# Side-chain replacements in a minibinder against UPF0225 protein F0U47_02400

The surface covered by this binder combined a long strand near the end of the target chain, a neighboring patch of aromatic side chains, and loops bearing charged residues. It belonged to UPF0225 protein F0U47_02400 from Actinomycetes, of which the sequence shown may be one domain. All structures were computed models, and all binding outcomes were predictions drawn from them rather than measurements.

Target sequence: MARRSCPCGSGASYDACCRPLHRGDRRAATAEQLMRSRYSAFAVHDAGYLLRTWHPATRPPSLDLDPRLAWEGLEVLATEAGGPDDVNGIVEFRAHHRTGRESGVLHEVSRFRRQGEQWLYVRGRTEMSTDRHTPETQPDPGGPRA

Starting binder, 70 residues: QKKKYKFVLEDFSFPAANSPKTLKKIVKKRLKELDKEDKKKKKKSSSEKKNLTEFLEYLEELEKEEEEEQ

The two are predicted to dock like this:
């Protein structure tokens, strides 16, 4: 039983915010809600939810989520359409992440489509910025060849 | 040392969330799809192919570093 704030940054607990969507008790009403719920699914490693909410035409054949990755924050920057009566929506966001030696920011503009009553992720354009720390090594490969 | 990287990726969702091995599979599949689109159309995919090729090279470097860790 999760006792933490929802990763999506809504201010509610996971159990009161995204978990009902992940369990299938509710569907996202807007593109933004879907996007936030998918961010939370990445954070709790719910690959099944991610695949179920992916448009079939763009859905990957499998999803192997990296268990070492920690999601550290989500900033929704803008939306275009995507309301309860719309059939298309666009959400622009930044998502912050960290592993042991990497930290980074995804800046994504994602497109969503509603089919029936279900919002689905279609595709996005992602700018991925990563800082990687490597340990110092003794020999520099750029030295003369021995 | 600290190195900085920046990539622009089309048709990806949360690329950092996947392991490098999985990302390589996705990128290679997308490059094959872009080859088919190039035969149909002659735009757009050439810059996306460059971006994906750079990203693939990065992923290969990550695998080498993991194999060299002891």
């Amino acid at each position: 039983m999760a006792r933490r704030s929802c990763p999506c940054g809504s201010g509610a607990s996971y159990d009161a915010c995204c978990r009902p969507l992940h369990r299938g008790d509710r569907r996202a009403a807007t593109a933004e809600q879907l996007m936030r719920s998918r961010y939370s699914a990445f954070a709790v490693h719910d690959a099944g939810y991610l695949l179920r909410t992916w448009h079939p035409a763009t859905r990957p054949p499998s999803l192997d989520l990296d268990p070492r990755l920690a999601w550290e924050g989500l900033e929704v920057l803008a939306t275009e359409a995507g309301g309860p009566d719309d059939v298309n929506g666009i959400v622009e966001f930044r998502a912050h992440h960290r592993t042991g030696r990497e930290s980074g920011v995804l800046h994504e503009v994602s497109r969503f489509r509603r089919q029936g009553e279900q919002w689905l992720y279609v595709r996005g354009r992602t700018e991925m910025s990563t800082d990687r720390h490597t340990p110092e090594t003794q020999p520099d490969p750029g030295g003369p060849r021995a | 040392q600290k190195k900085k990287y920046k990539f622009v990726l089309e048709d990806f969702s949360f690329p950092a969330a996947n392991s490098p091995k999985t990302l390589k599979k996705i990128v290679k599949k997308r490059l094959k799809e872009l080859d088919k689109e190039d035969k149909k159309k002659k735009k757009k995919s050439s810059s996306e192919k460059k971006n994906l090729t750079e990203f693939l090279e990065y992923l290969e470097e990550l695998e080498k570093e993991e194999e060299e860790e002891q």

The binder's first strand paired with the target strand running from G124 to T134. The following binder loop placed F14 among the target's Y39, F42, W71, F93 and L106, then ran alongside target D64 and D66. The binder's second helix reached target R68, R101, E102 and R132. Each mutant was made from the running best, initially this design, and compared with it.

## Mutant 1: Y58E

Under Y58E, the interface was predicted to become much weaker. Y58, in the binder's second helix, had hydrogen-bonded to target E102, and the mutant could not be placed reliably on the target. Glutamate removed the ring and its hydrogen-bond donor, and probably set a negative charge beside an acid. The starting design remained the running best.

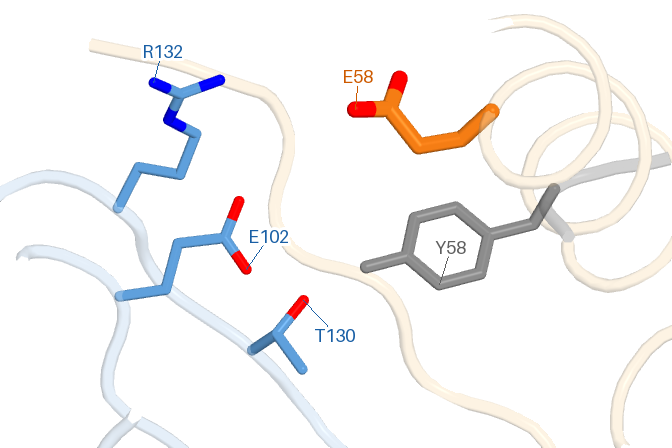
Y58E near target E102, T130 and R132, with the old side chain gray, the new one orange and target residues blue. In every panel, a dashed line is a polar contact in that particular model; the description keeps to bonds found in a majority of the models.

## Mutant 2: K2R, K6T, A16G and S19R

The sequence containing K2R, K6T, A16G and S19R was predicted to bind more tightly. In the strand, R2 exchanged contact with target H133 for a salt bridge to D131, while binder K4 lost its own bridge there. T6 still touched target E127, without lysine's charge pairing.

In the loop, G16 gave up contact with target H97. R19 kept the backbone hydrogen bond to target D64, formed a salt bridge with it, and extended over D66 and P67. Arginine plausibly suited these acidic sites, but no single replacement could be credited. All four were carried forward.

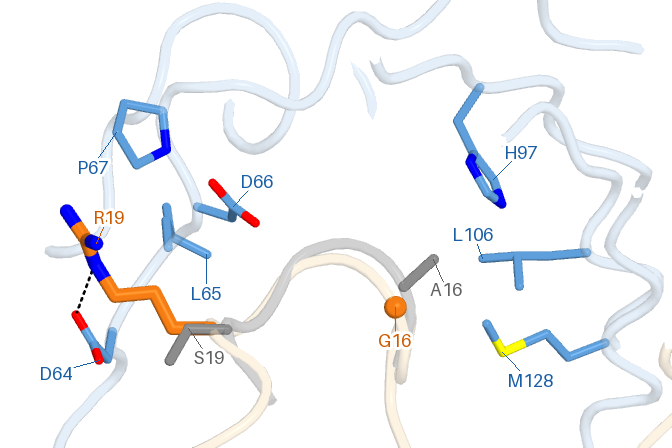
S19R and A16G beside target D64, D66, P67, H97 and M128.

## Mutant 3: Y5R, L62K and E66L

The variant with Y5R, L62K and E66L bound better in the prediction. In the second helix, K62 left target R132 to touch T99 and form a salt bridge with E102. L66 traded a salt bridge with target R68 for nonpolar contact with R68 and T99, and binder Y58 settled against target E102, M128 and T130.

In the strand, R5 kept its backbone bond to target T130 but brought positive charge near R132. The helix's new contacts may have outweighed that repulsion. This mutant became the running best.

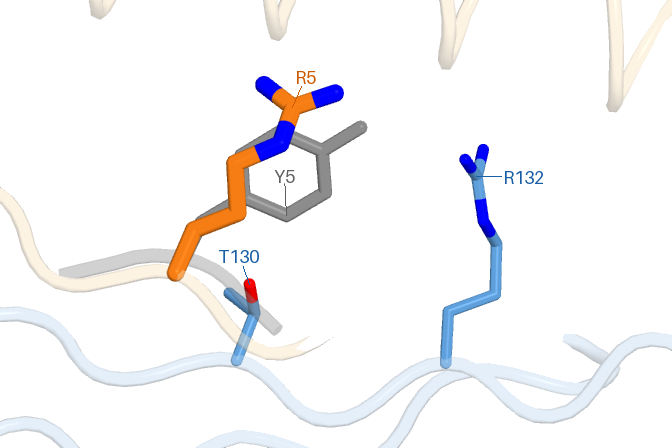
Y5R beside target T130 and R132.

## Mutant 4: T6I, E10W and L66Q

With T6I, E10W and L66Q, the modeled interface became weaker. On the strand, I6 lacked the hydroxyl that had hydrogen-bonded to target S129, and W10 lay against target R125 without glutamate's salt bridge. In the helix, Q66 hydrogen-bonded to target R68 but no longer reached T99. Losing polar pairings along the strand was one plausible cause, and the set was dropped.

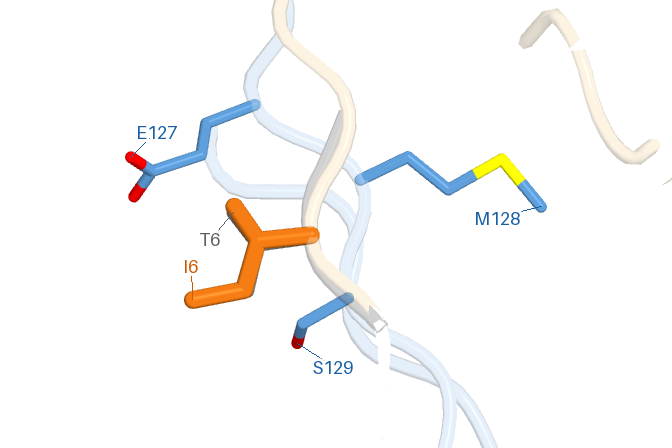
T6I beside target E127, M128 and S129.

## Mutant 5: P20H

The sequence containing P20H was expected to bind far more loosely and was discarded. P20, at the start of the binder's first helix, had only grazed target D66 and R68, and histidine made no consistent contact. Nearby, binder N18 stopped resting against target D64. These small changes hardly explained the result. Proline restricts the backbone and often suits the start of a helix, so it may have held the preceding loop in position.

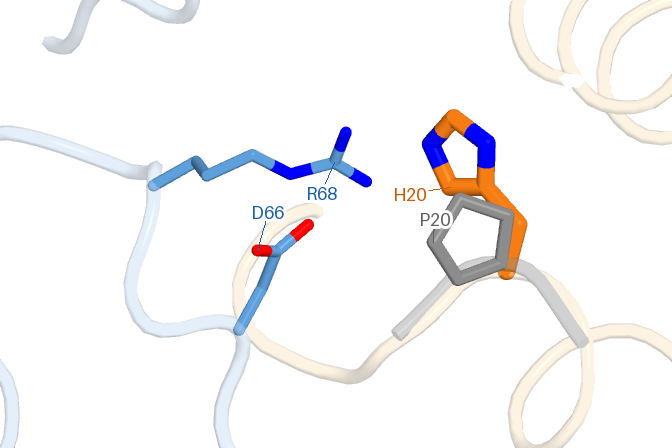
P20H near target D66 and R68.

## Mutant 6: S13L, G16A, A17Q and R19P

The variant combining S13L, G16A, A17Q and R19P was predicted to bind much worse. All four lay in the binder loop. L13 lost serine's contacts with target W54 and Y121. P19, having neither an amide hydrogen nor a charge, lost the backbone bond and salt bridge to target D64.

A16 and Q17 both reached target W71, while binder F14 lost contact with Y39, W71 and L106. The loop had apparently shifted at the expense of its aromatic anchor. None of the four was kept.

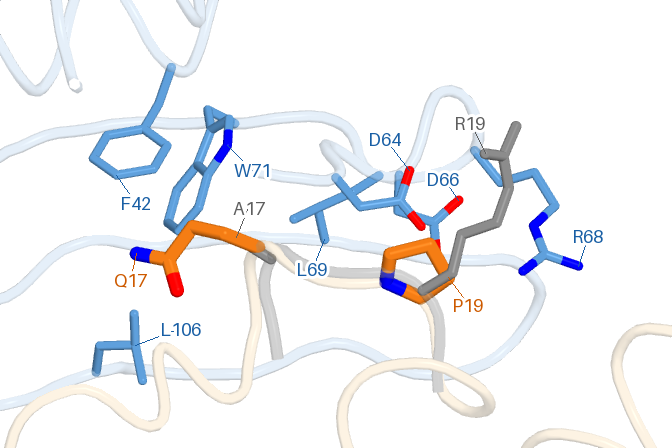
A17Q and R19P among target F42, D64, D66 and W71.

## Mutant 7: G16A, R19D and E65A

Under G16A, R19D and E65A, the predicted interface was neither appreciably stronger nor weaker. In the loop, A16 touched target H97 and M128, and D19 kept the backbone bond to D64 while losing both the salt bridge and an unfavorable approach to R68. In the helix, A65 likewise lost a salt bridge to target R132 and a like-charge approach to E102. Gains and losses may have canceled, and neither bridge appeared indispensable. The running best stood.

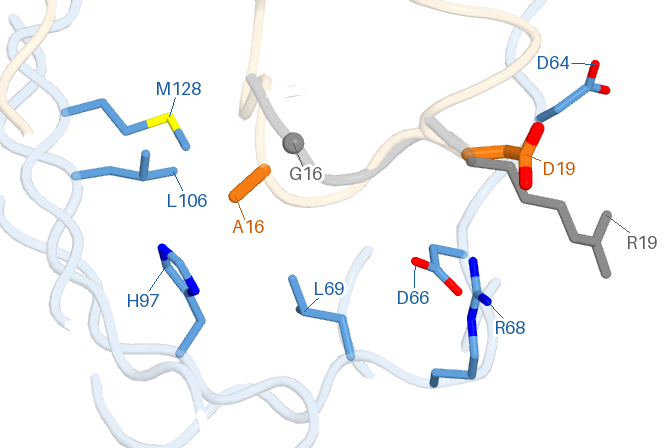
R19D and G16A near target D64, R68, H97 and M128.

## Mutant 8: Q1D, D11L and E65G

The sequence containing Q1D, D11L and E65G bound more loosely in the model. At the strand's tip, D1 kept its backbone bond to target T134 but approached the acidic E136. At the loop's entrance, L11 lost both the salt bridge to target R123 and the backbone bond to G124. G65 scarcely reached target R132, and glycine tends to destabilize helices. Any of these could have contributed, and the mutant was set aside.

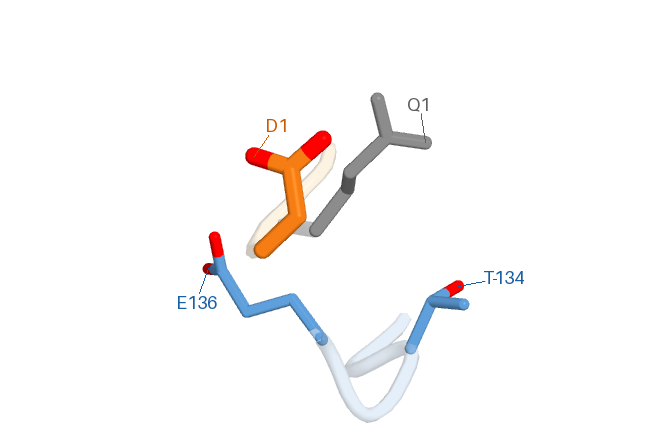
Q1D beside target T134 and E136.

## Mutant 9: N18G

The N18G variant was predicted to bind about as well. In the binder loop, N18 had rested against target D64 and hydrogen-bonded to its backbone, whereas glycine only brushed that loop. Binder F7 and V8 gained contacts with target M128 and R125, respectively. Asparagine's contribution was apparently modest or offset, and the running best was unchanged.

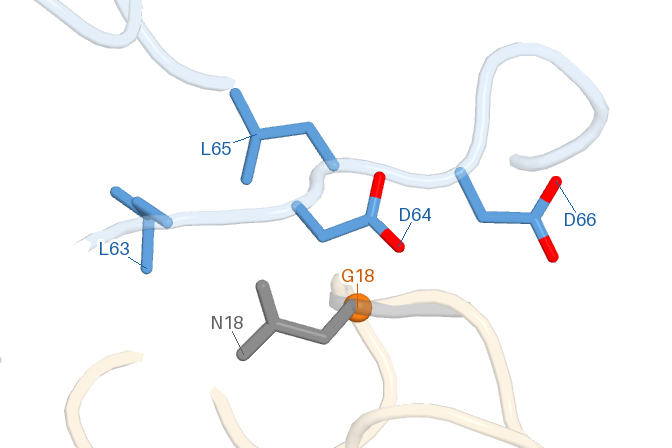
N18G alongside target L63, D64, L65 and D66.

## Mutant 10: F7L, L9V and F14E

With F7L, L9V and F14E, the interface was expected to become far weaker. No dependable bound arrangement emerged. Binder F7 and L9 had paired with target M128 and T126 through the backbone, which leucine and valine could in principle still do. F14 had filled the target's aromatic pocket, where burying a carboxylate would be costly. F14E was therefore the likeliest cause, though it was not tested alone. The set was dropped.

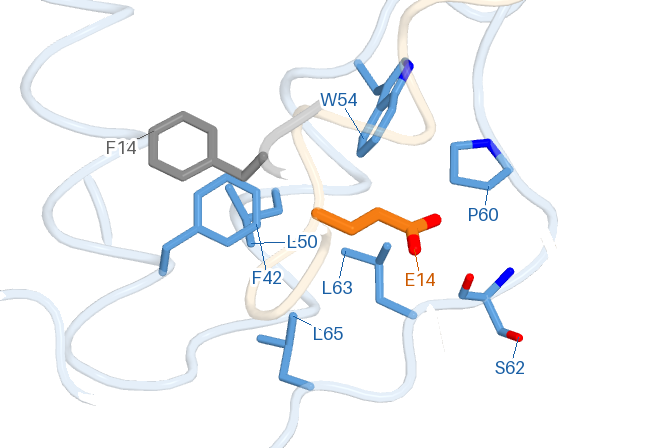
F14E near target F42, W54, L63 and L65, with the variant laid onto the earlier design's pose.

## Mutant 11: E69Q

The sequence containing E69Q bound with essentially unchanged predicted tightness. E69, at the end of the binder's second helix, had formed a salt bridge with target R101, and neutral glutamine only skimmed G100 and R101. Charge pairs at an interface's edge compete with water, which may explain why this one mattered little. The running best retained E69.

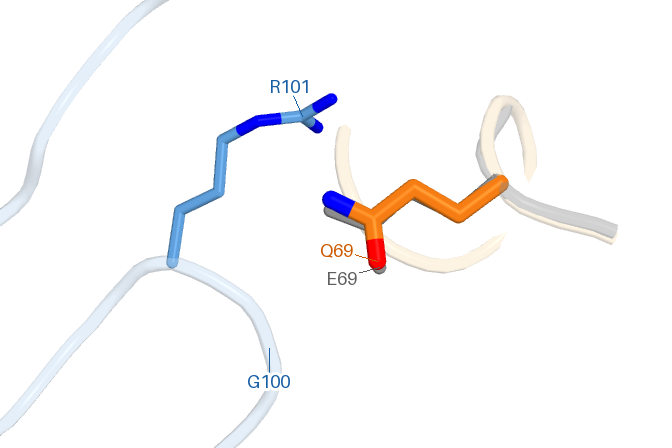
E69Q near target G100 and R101.

## Mutant 12: R5L, G16L and A17W

The variant with R5L, G16L and A17W bound much worse in the prediction. L5 kept the strand's bond to target T130 and removed the like charge near R132. In the loop, L16 reached target T126, and W17 extended beyond F42 to L69, W71, H97 and L106.

However, binder S13 left target W54, and the backbone bond to target G124 passed from binder D11 to F12. The bulky side chains may have distorted the loop despite their added contacts. They were discarded along with R5L.

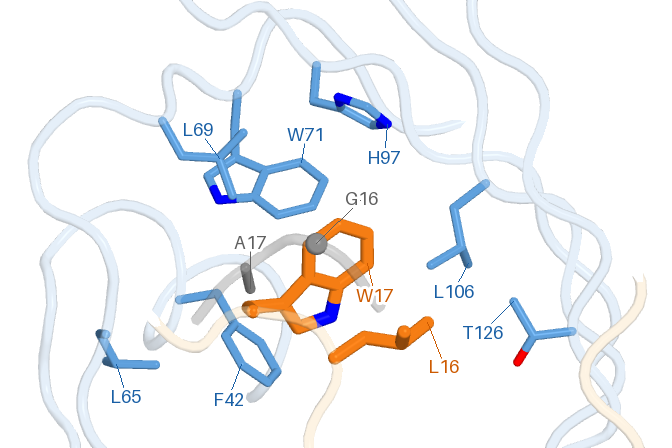
A17W and G16L among target F42, L69, W71, H97, L106 and T126.

## Mutant 13: N18Q

Under N18Q, the modeled interface became stronger. Glutamine preserved this loop position's hydrogen bond to the backbone of target D64 and, being one methylene longer, also reached L63. Since glycine here had changed little, the gain probably came from that extra reach. Binder F7 also gained contact with target M128, but had done so in mutants 7 and 9 without net benefit. N18Q joined the running best.

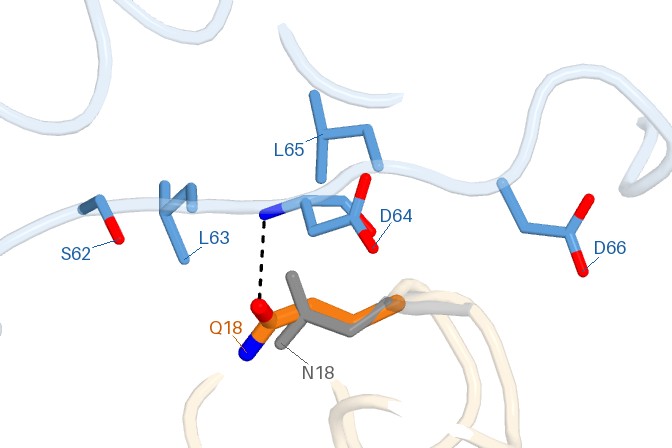
N18Q alongside target L63, D64 and L65.

## Mutant 14: P15L

The sequence containing P15L was predicted to bind more loosely. In the binder loop, P15 had lain against target L106, T126 and M128. Leucine kept L106 and gained F42 but left the other two, while binder S13 lost its hydrogen bond to target R38 and contact with W54. Proline's compact, rigid ring probably helped shape the loop, and it was retained.

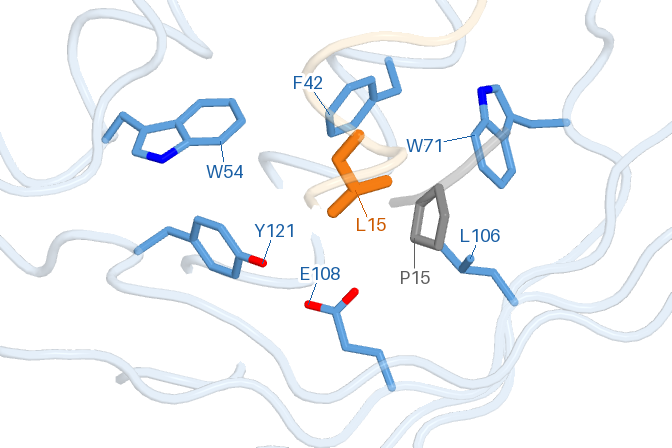
P15L near target F42, W54 and L106, with the old binder laid onto the new pose.

## Mutant 15: V8S, F14L, P15S and Q18K

The variant combining V8S, F14L, P15S and Q18K was expected to bind far worse. Its position on the target was too uncertain to assign contacts. V8 had been a marginal strand contact, but the loop replacements removed the ring filling the target's pocket, the adjacent proline, and the amide bonded to target D64. Altering F14 and P15 together plausibly undermined the anchor, although individual effects were unresolved. Nothing was carried forward.

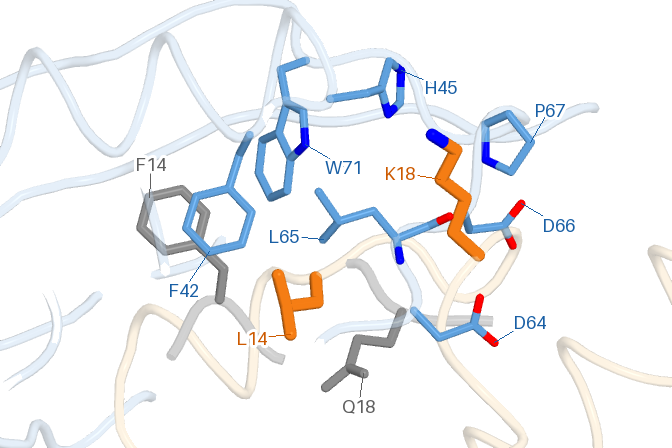
F14L and Q18K near target F42, D64, D66 and W71, with the variant laid onto the earlier design's pose.

## Mutant 16: V8R

With V8R, the predicted interface was about as strong as before. On the binder strand, valine had only brushed target R125 and T126, whereas arginine formed a salt bridge with E127. The cost of ordering and desolvating a long side chain may have offset the attraction. V8 was retained.

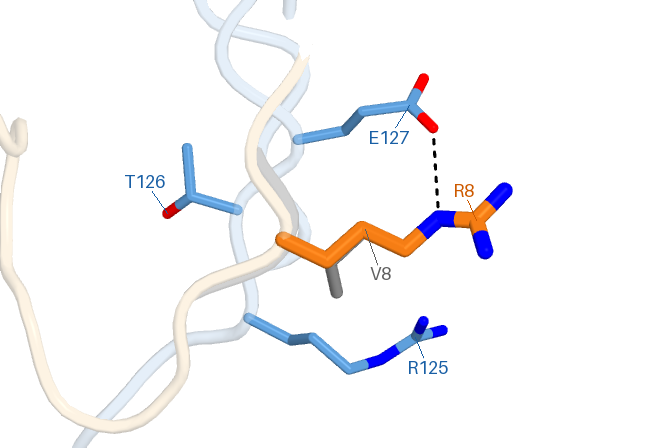
V8R beside target R125, T126 and E127.

## The final design

Mutant 13 was the best overall, with a confidently modeled interface and much stronger predicted binding than the starting design. It carried K2R, Y5R, K6T, A16G, N18Q, S19R, L62K and E66L.

Final binder: QRKKRTFVLEDFSFPGAQRPKTLKKIVKKRLKELDKEDKKKKKKSSSEKKNLTEFLEYLEEKEKELEEEQ

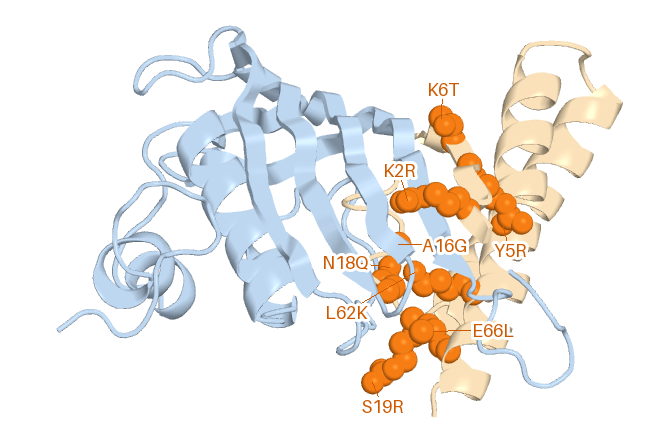
The whole final complex, with the target pale blue, the binder pale orange and side chains that differ from the start as orange spheres.

## What this target wanted from a binder

The predictions favored a strand paired with the target's G124 to T134, followed by a loop seating F14 in the aromatic pocket. Single replacements supported proline at binder positions 15 and 20, glutamine at 18 to reach target L63 and D64, and tyrosine at 58 beside target E102.

Evidence for other positions, including F14 itself, came from combined replacements and was less certain. It favored small side chains at binder positions 13, 16 and 17, a hydroxyl at 6 for target S129, and acids at 10 and 11 for target R125 and R123. Lysine at 62, facing target E102, and leucine at 66, against R68, also belonged to a favorable set.

The predictions argued against an acid at binder position 58, a charged or smaller residue at 14, bulk at 16 and 17, and proline at 19, where the backbone bonded to target D64. Adding or removing a peripheral salt bridge, as at binder positions 8 and 69, changed little. Preserving the loop's shape and backbone pairing appeared to matter more than accumulating contacts.